# Mutating an antibody Fv against an Aquificota toxin

The target is a toxin from Aquificota: MVFTWDTDKNQKLKNSEDRNFKGFEDVILAILEDRLLDILENKNYPNQVILVVEIEDYIYAVPTILSIEEYEEGKTIFAEFKTLYPSRKLSKMYKGGKKNE

The starting antibody Fv is: VH: EVQLVESGGGLVQPGGSLRLSCAASGFTFEYYFIHWVRQAPGKGLEWVARILPDSSLTNYADSVKGRFTISADTSKNTAYLQMNSLRAEDTAVYYCARLDEPGDDDGLGYWGQGTLVTVSS VL: DIQMTQSPSSLSASVGDRVTITCRASQDIDEDLAWYQQKPGKAPKLLIYSADSLESGVPSRFSGSGSGTDFTLTISSLQPEDFATYYCQQDKSVLLTFGQGTKVEIK

Predicted starting complex, target first:
Amino acid sequence: MVFTWDTDKNQKLKNSEDRNFKGFEDVILAILEDRLLDILENKNYPNQVILVVEIEDYIYAVPTILSIEEYEEGKTIFAEFKTLYPSRKLSKMYKGGKKNE
Amino acid sequence: EVQLVESGGGLVQPGGSLRLSCAASGFTFEYYFIHWVRQAPGKGLEWVARILPDSSLTNYADSVKGRFTISADTSKNTAYLQMNSLRAEDTAVYYCARLDEPGDDDGLGYWGQGTLVTVSS
Amino acid sequence: DIQMTQSPSSLSASVGDRVTITCRASQDIDEDLAWYQQKPGKAPKLLIYSADSLESGVPSRFSGSGSGTDFTLTISSLQPEDFATYYCQQDKSVLLTFGQGTKVEIK
């Protein structure tokens, strides 16, 4: 999986209390540690998905443009992270007997 | 402290235009949906429009689509509702409101005081 | 559009009464429902989000339940400050809609 994002956006997120000072590096770490809990449709942006990730015992939504490119050697998944935010709604859904269990 | 302050209400004739402002403070403005919700005298709440300033994503109720335009100026932390072709049924108190959380809709936890628009001959 | 229908339109109750207000959606909205309280001349106040989650600072006598199409707001012991109009609102759609309201009056 190849990850990309806007550098200025990531810096703003890491400086934001509204985001618990999390950035896209935290998302990557969560994915690598098998804490990607689900991938949901994004009702606001039909061309994006919502990655549901657990970071430090809390649930974050990560709107993402997700694409798959096929090569002769196999498939590569490209993930362009657009933003991230903590979600009390998703925390309720994915920590208290969530859909993926 | 999160604050939303509406302004720009007043008396206007049918077919006229008016622009409402929603001045925001105490949060990262561009990350939250800003909603307009109106209430006609003695009536219930009616959702009007929303904007996410970060991307300029907008949605409108069918009753105002084509006549109202929501916009935002991130340099001024202000959302606007441009109301054209006004009708008597647009008479209401107009509130701006913000969701409790960015992005995912969990409820409108923050509201302004409202501004009155009267459309009358 | 998803239509929200509240019942009853109004009710009279005494302090200490258990009050139940219902809200029905025209289609499945999962748990994407909020409840608001509004007093005359004031902006609405969020009480319940996600069908059954209590907003910070809201007294525990308020509770919500339901999923899908049928939802309930309950006030376990009505207090003098609870006489107000109550609205449900769905956010399953990007086009938000409110119920028509339920006025709770002093008996």

The site is rich in positive charge. Target K9, R88, K89 and K92 sit in helices and form salt bridges with acidic antibody residues, while target loops present D18, R19, K43, N44, Y45 and Y85 for packing and hydrogen bonding. Numbering runs sequentially along each chain. Nothing here has been assayed: all structures and effects on binding are a model's predictions. Each variant is built on and compared with the template, the best design so far.

Variant 1. Heavy-chain L52N, in CDR-H2, increases predicted affinity and becomes the template. Both leucine and asparagine only graze target Y45, although heavy-chain Y31 gains packing against target S16. A small polar side chain may suit this spot better, but its own contacts do not explain the gain.

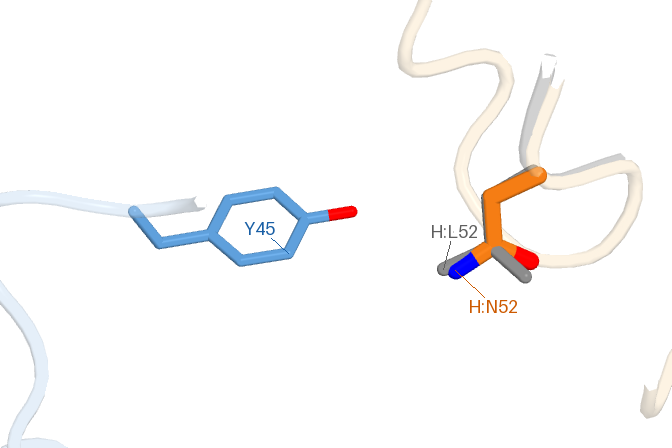
Heavy-chain L52N beside target Y45, with the old side chain gray, the new one orange and target residues blue. In every panel, a dashed line is a polar contact in that particular model; the text goes by what most predictions agree on, which may be fewer bonds.

Variant 2. With light-chain K92Y, in CDR-L3, predicted affinity decreases, so the lysine stays. It makes little contact with target K43, whereas the tyrosine variant has a backbone hydrogen bond there. That added contact leaves the decrease unexplained.

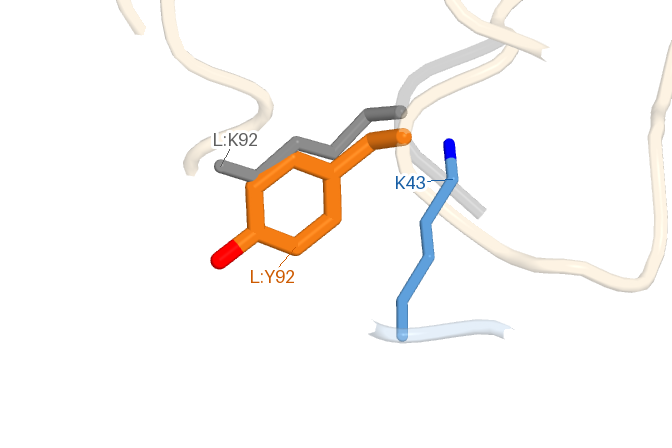
Light-chain K92Y beside target K43.

Variant 3. Light-chain S50N, in CDR-L2, leaves predicted affinity about the same and is not kept. A backbone hydrogen bond to target K92 gives way to packing against target K89, apparently an even trade.

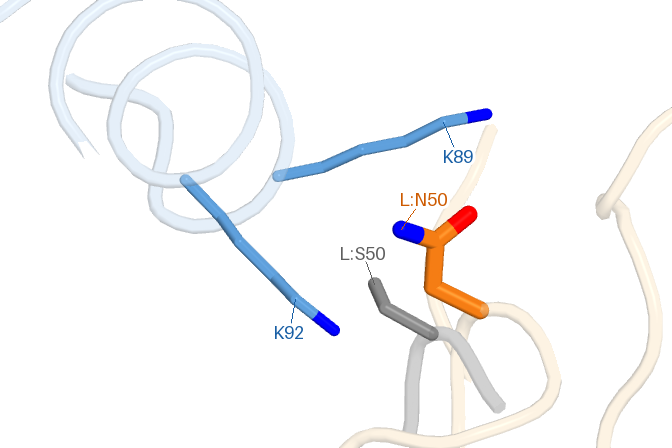
Light-chain S50N with target K89 and K92.

Variant 4. Combining heavy-chain Y32P in CDR-H1 with light-chain S50W/D52T in CDR-L2 decreases predicted affinity, and the template stands. Proline loses the tyrosine's hydrogen bond and packing with target D18, and neighbouring heavy-chain Y31 loses its packing against target S16 and R19. Tryptophan lies against target K89, K92 and M93, but the serine's backbone hydrogen bond and the aspartate's salt bridge to target K92 both disappear. The new packing, which includes heavy-chain F33 against target N44, seems too little compensation, though no single mutation can be blamed.

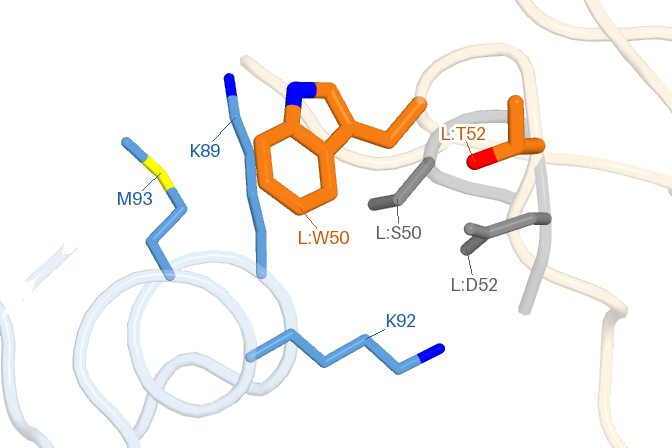
Light-chain S50W/D52T with target K89, K92 and M93.

Variant 5. Heavy-chain Y31F/D54E/E101N increases predicted affinity, and all three mutations enter the template. In CDR-H1, phenylalanine keeps the tyrosine's packing against target S16 and R19, extends it to K9, K12 and L13, and adds a backbone hydrogen bond to R19. In CDR-H2, the longer glutamate retains the salt bridge to target K9 and also packs against it, while heavy-chain N52 gains a hydrogen bond to target Y45. In CDR-H3, asparagine gives up packing against target S87 and R88 and a hydrogen bond to the R88 backbone. Aromatic rings pack well against leucine and the hydrocarbon stems of lysines, which may help outweigh that loss, but the three contributions cannot be separated.

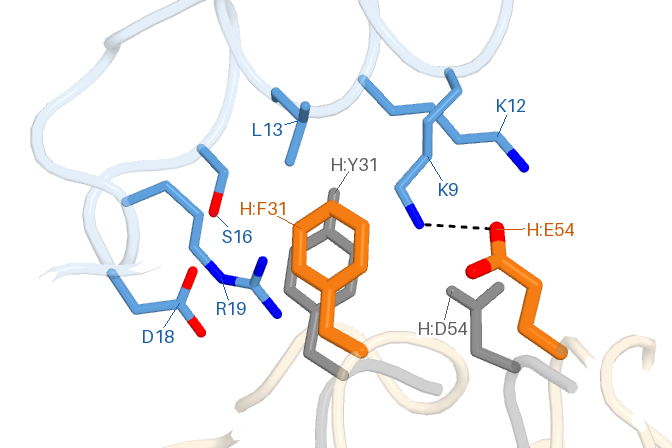
Heavy-chain Y31F/D54E with target K9, K12, L13, S16, D18 and R19.

Variant 6. Heavy-chain R50N/E54Y/S55M, all in CDR-H2, decreases predicted affinity sharply and is discarded. Asparagine loses the arginine's hydrogen bond to target N44. Tyrosine packs against target K9 and T83 and hydrogen-bonds to the K82 backbone, but cannot form the K9 salt bridge. Methionine retains packing and has a backbone hydrogen bond with target Y45, while heavy-chain N52 loses its bond to that residue. The combined damage to this polar network is a likely cause.

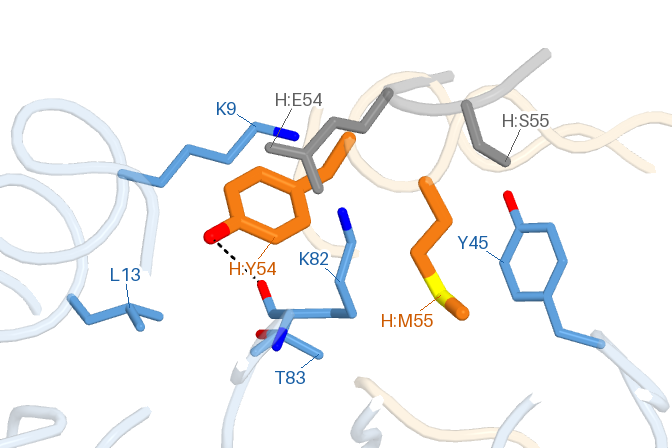
Heavy-chain E54Y/S55M with target K9, L13, Y45, K82 and T83.

Variant 7. For heavy-chain S55D, predicted affinity increases, and the aspartate is carried forward. Like serine, it packs against target Y45 and hydrogen-bonds to it. With the same contacts on both sides, the explanation may lie in their quality: a carboxylate is a strong hydrogen-bond acceptor, and its charge complements this basic site.

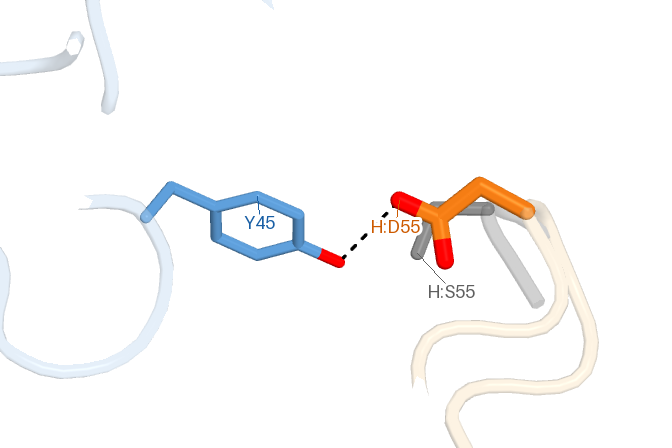
Heavy-chain S55D beside target Y45.

Variant 8. Light-chain K92Y, repeated on the current template, makes little difference to predicted affinity and is set aside. Here both lysine and tyrosine have the backbone hydrogen bond to target K43. Heavy-chain D105 swaps its salt bridge with target K43 for a hydrogen bond to target S87, heavy-chain N101 gains packing against target R88, and light-chain V94 gains packing against target N44. These shifts may cancel, and the contrast with variant 2 suggests that a mutation's effect depends on its background.

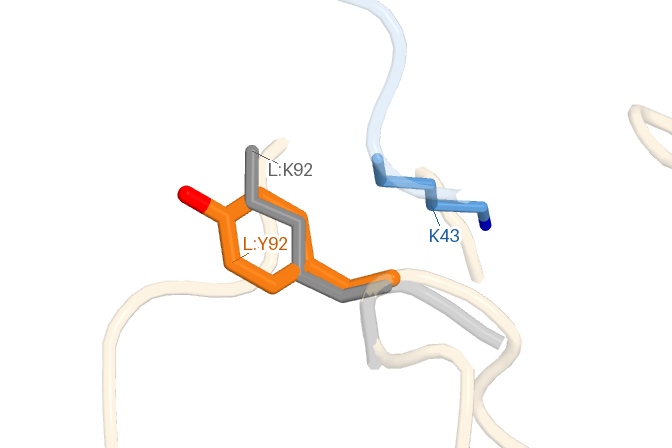
Light-chain K92Y with target K43.

Variant 9. After heavy-chain G103S, in CDR-H3, predicted affinity holds roughly steady, and the template keeps glycine. Packing against target Y85 replaces a backbone hydrogen bond to the same residue, perhaps with similar value.

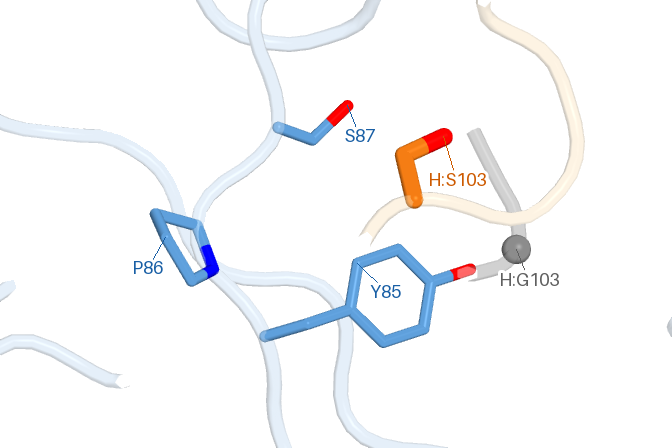
Heavy-chain G103S with target Y85, P86 and S87.

Variant 10. Heavy-chain D104G, next along the loop, also has little effect on predicted affinity and is not adopted. Aspartate packs against target Y85 and hydrogen-bonds to target S87, whereas glycine merely brushes Y85. The aspartate's contacts may only just repay the cost of stripping water from its charge.

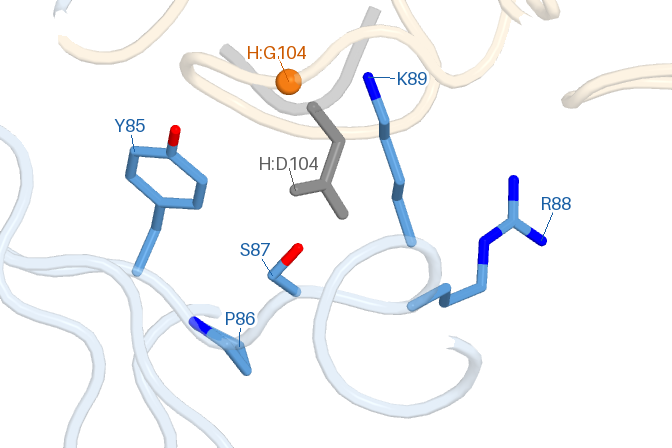
Heavy-chain D104G with target Y85, P86, S87, R88 and K89.

Variant 11. Heavy-chain D55A decreases predicted affinity, so aspartate remains. Alanine still rests against target Y45 but loses the hydrogen bond and the charge. Together with variant 7, this suggests that the position benefits from a hydrogen-bond acceptor, preferably a charged one.

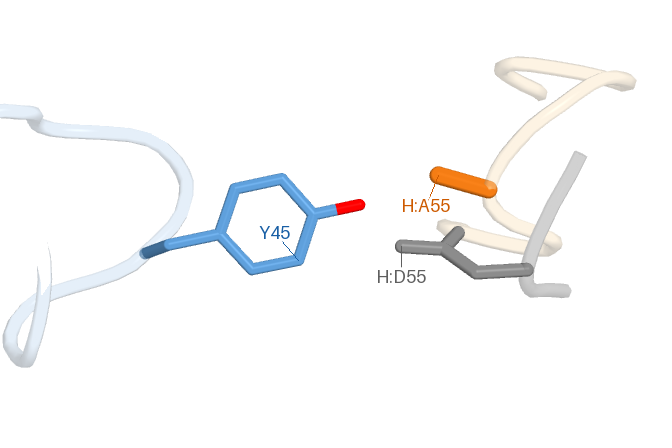
Heavy-chain D55A beside target Y45.

Variant 12. Heavy-chain S56G/G103S/G109L leaves predicted affinity near that of the template, which is retained. Position 56, in CDR-H2, has no lasting target contact either way, and the new leucine in CDR-H3 only skims target R88. Serine at 103 packs against and hydrogen-bonds to target Y85, with a backbone hydrogen bond now to target N44. Heavy-chain N101 also gains packing against target Y85, but the lost salt bridge between heavy-chain D105 and target K43 may offset these additions.

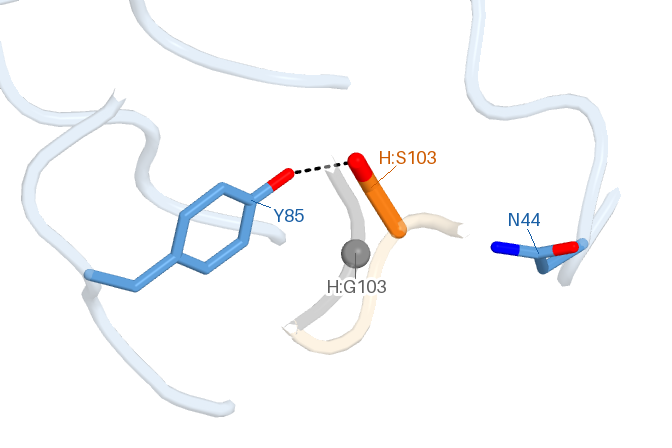
Heavy-chain G103S with target N44 and Y85.

Variant 13. With heavy-chain F31Y/N101G/D105T, predicted affinity is essentially unchanged, and none of the mutations is kept. Tyrosine preserves the phenylalanine's contacts, adding packing against target D18 and a hydrogen bond to target S16. Glycine, like asparagine, hardly reaches the target, and threonine forfeits the salt bridge to target K43. Heavy-chain P102 shifts its packing from target R19 to P86. Either aromatic ring appears acceptable at heavy-chain position 31, although opposing effects could be hidden in the combination.

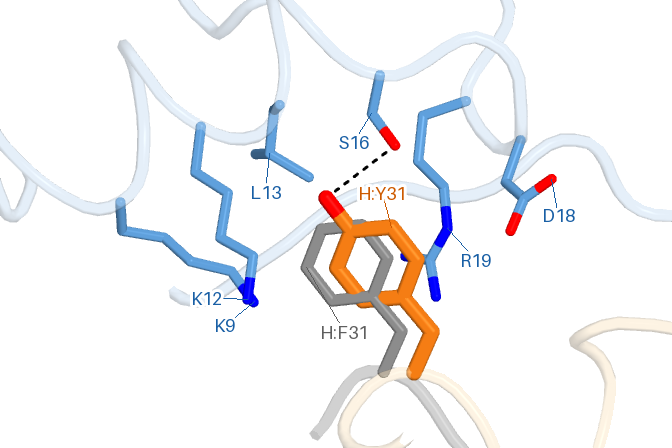
Heavy-chain F31Y with target K9, K12, L13, S16, D18 and R19.

Variant 14. Light-chain S50A brings no clear change in predicted affinity, so serine stays. Alanine keeps the backbone hydrogen bond to target K92 and adds packing against target K89. As in variant 3, the serine hydroxyl seems dispensable.

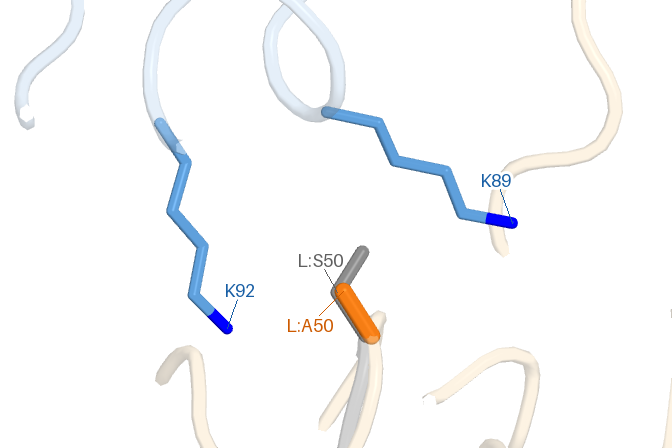
Light-chain S50A with target K89 and K92.

Variant 15. Light-chain D52Q roughly matches the template in predicted affinity and does not replace it. The salt bridge to target K92 dwindles to a glancing contact, suggesting that this charge pair contributes little on its own.

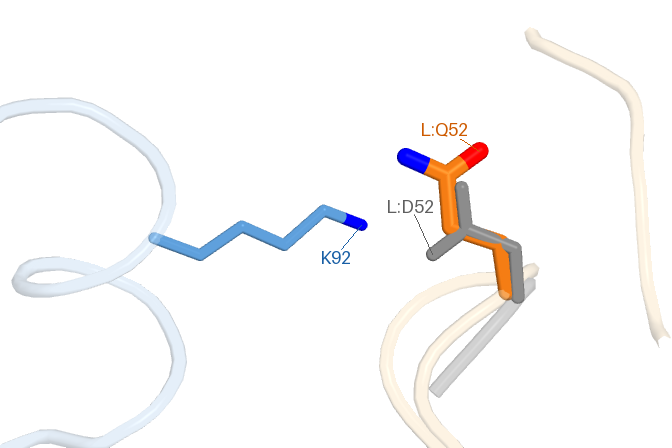
Light-chain D52Q beside target K92.

The best design overall is variant 7, which carries heavy-chain Y31F/L52N/D54E/S55D/E101N and the original light chain. Its predicted affinity is far higher than that of the starting design, and its interface is modelled with confidence.

Its sequence is: VH: EVQLVESGGGLVQPGGSLRLSCAASGFTFEFYFIHWVRQAPGKGLEWVARINPEDSLTNYADSVKGRFTISADTSKNTAYLQMNSLRAEDTAVYYCARLDNPGDDDGLGYWGQGTLVTVSS VL: DIQMTQSPSSLSASVGDRVTITCRASQDIDEDLAWYQQKPGKAPKLLIYSADSLESGVPSRFSGSGSGTDFTLTISSLQPEDFATYYCQQDKSVLLTFGQGTKVEIK

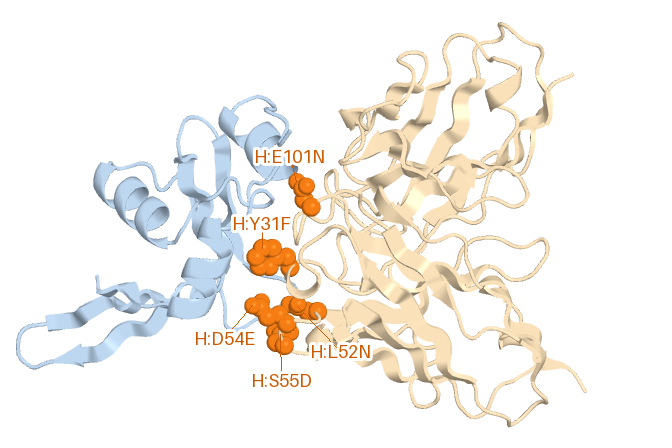
The final complex, with the target pale blue, the antibody pale orange and side chains that differ from the start as orange spheres.

Against this target, the predictions favor an acidic binding surface supported by aromatic packing. In CDR-H1, they favor an aromatic ring at heavy-chain position 31 against target K12, L13, S16 and R19, flanked by heavy-chain E30 pairing with target K12 and heavy-chain Y32 bonding to target D18. In CDR-H2, they favor a polar network: heavy-chain R50 to target N44, heavy-chain E54 to target K9, and heavy-chain N52 and D55 to target Y45. The last two have the clearest support from single mutations.

Heavy-chain D100 and D106 and light-chain Y49 and E55 surround target R88, and light-chain D32 pairs with target K89, though no variant tests these residues. Heavy-chain positions 103 and 104 and light-chain positions 50 and 52 tolerate the single mutations tried, without predicted gain. The predictions argue against alanine at heavy-chain position 55, against replacing several CDR-H2 polar partners at once, and against combinations that sacrifice CDR-H1 contacts for bulkier packing elsewhere.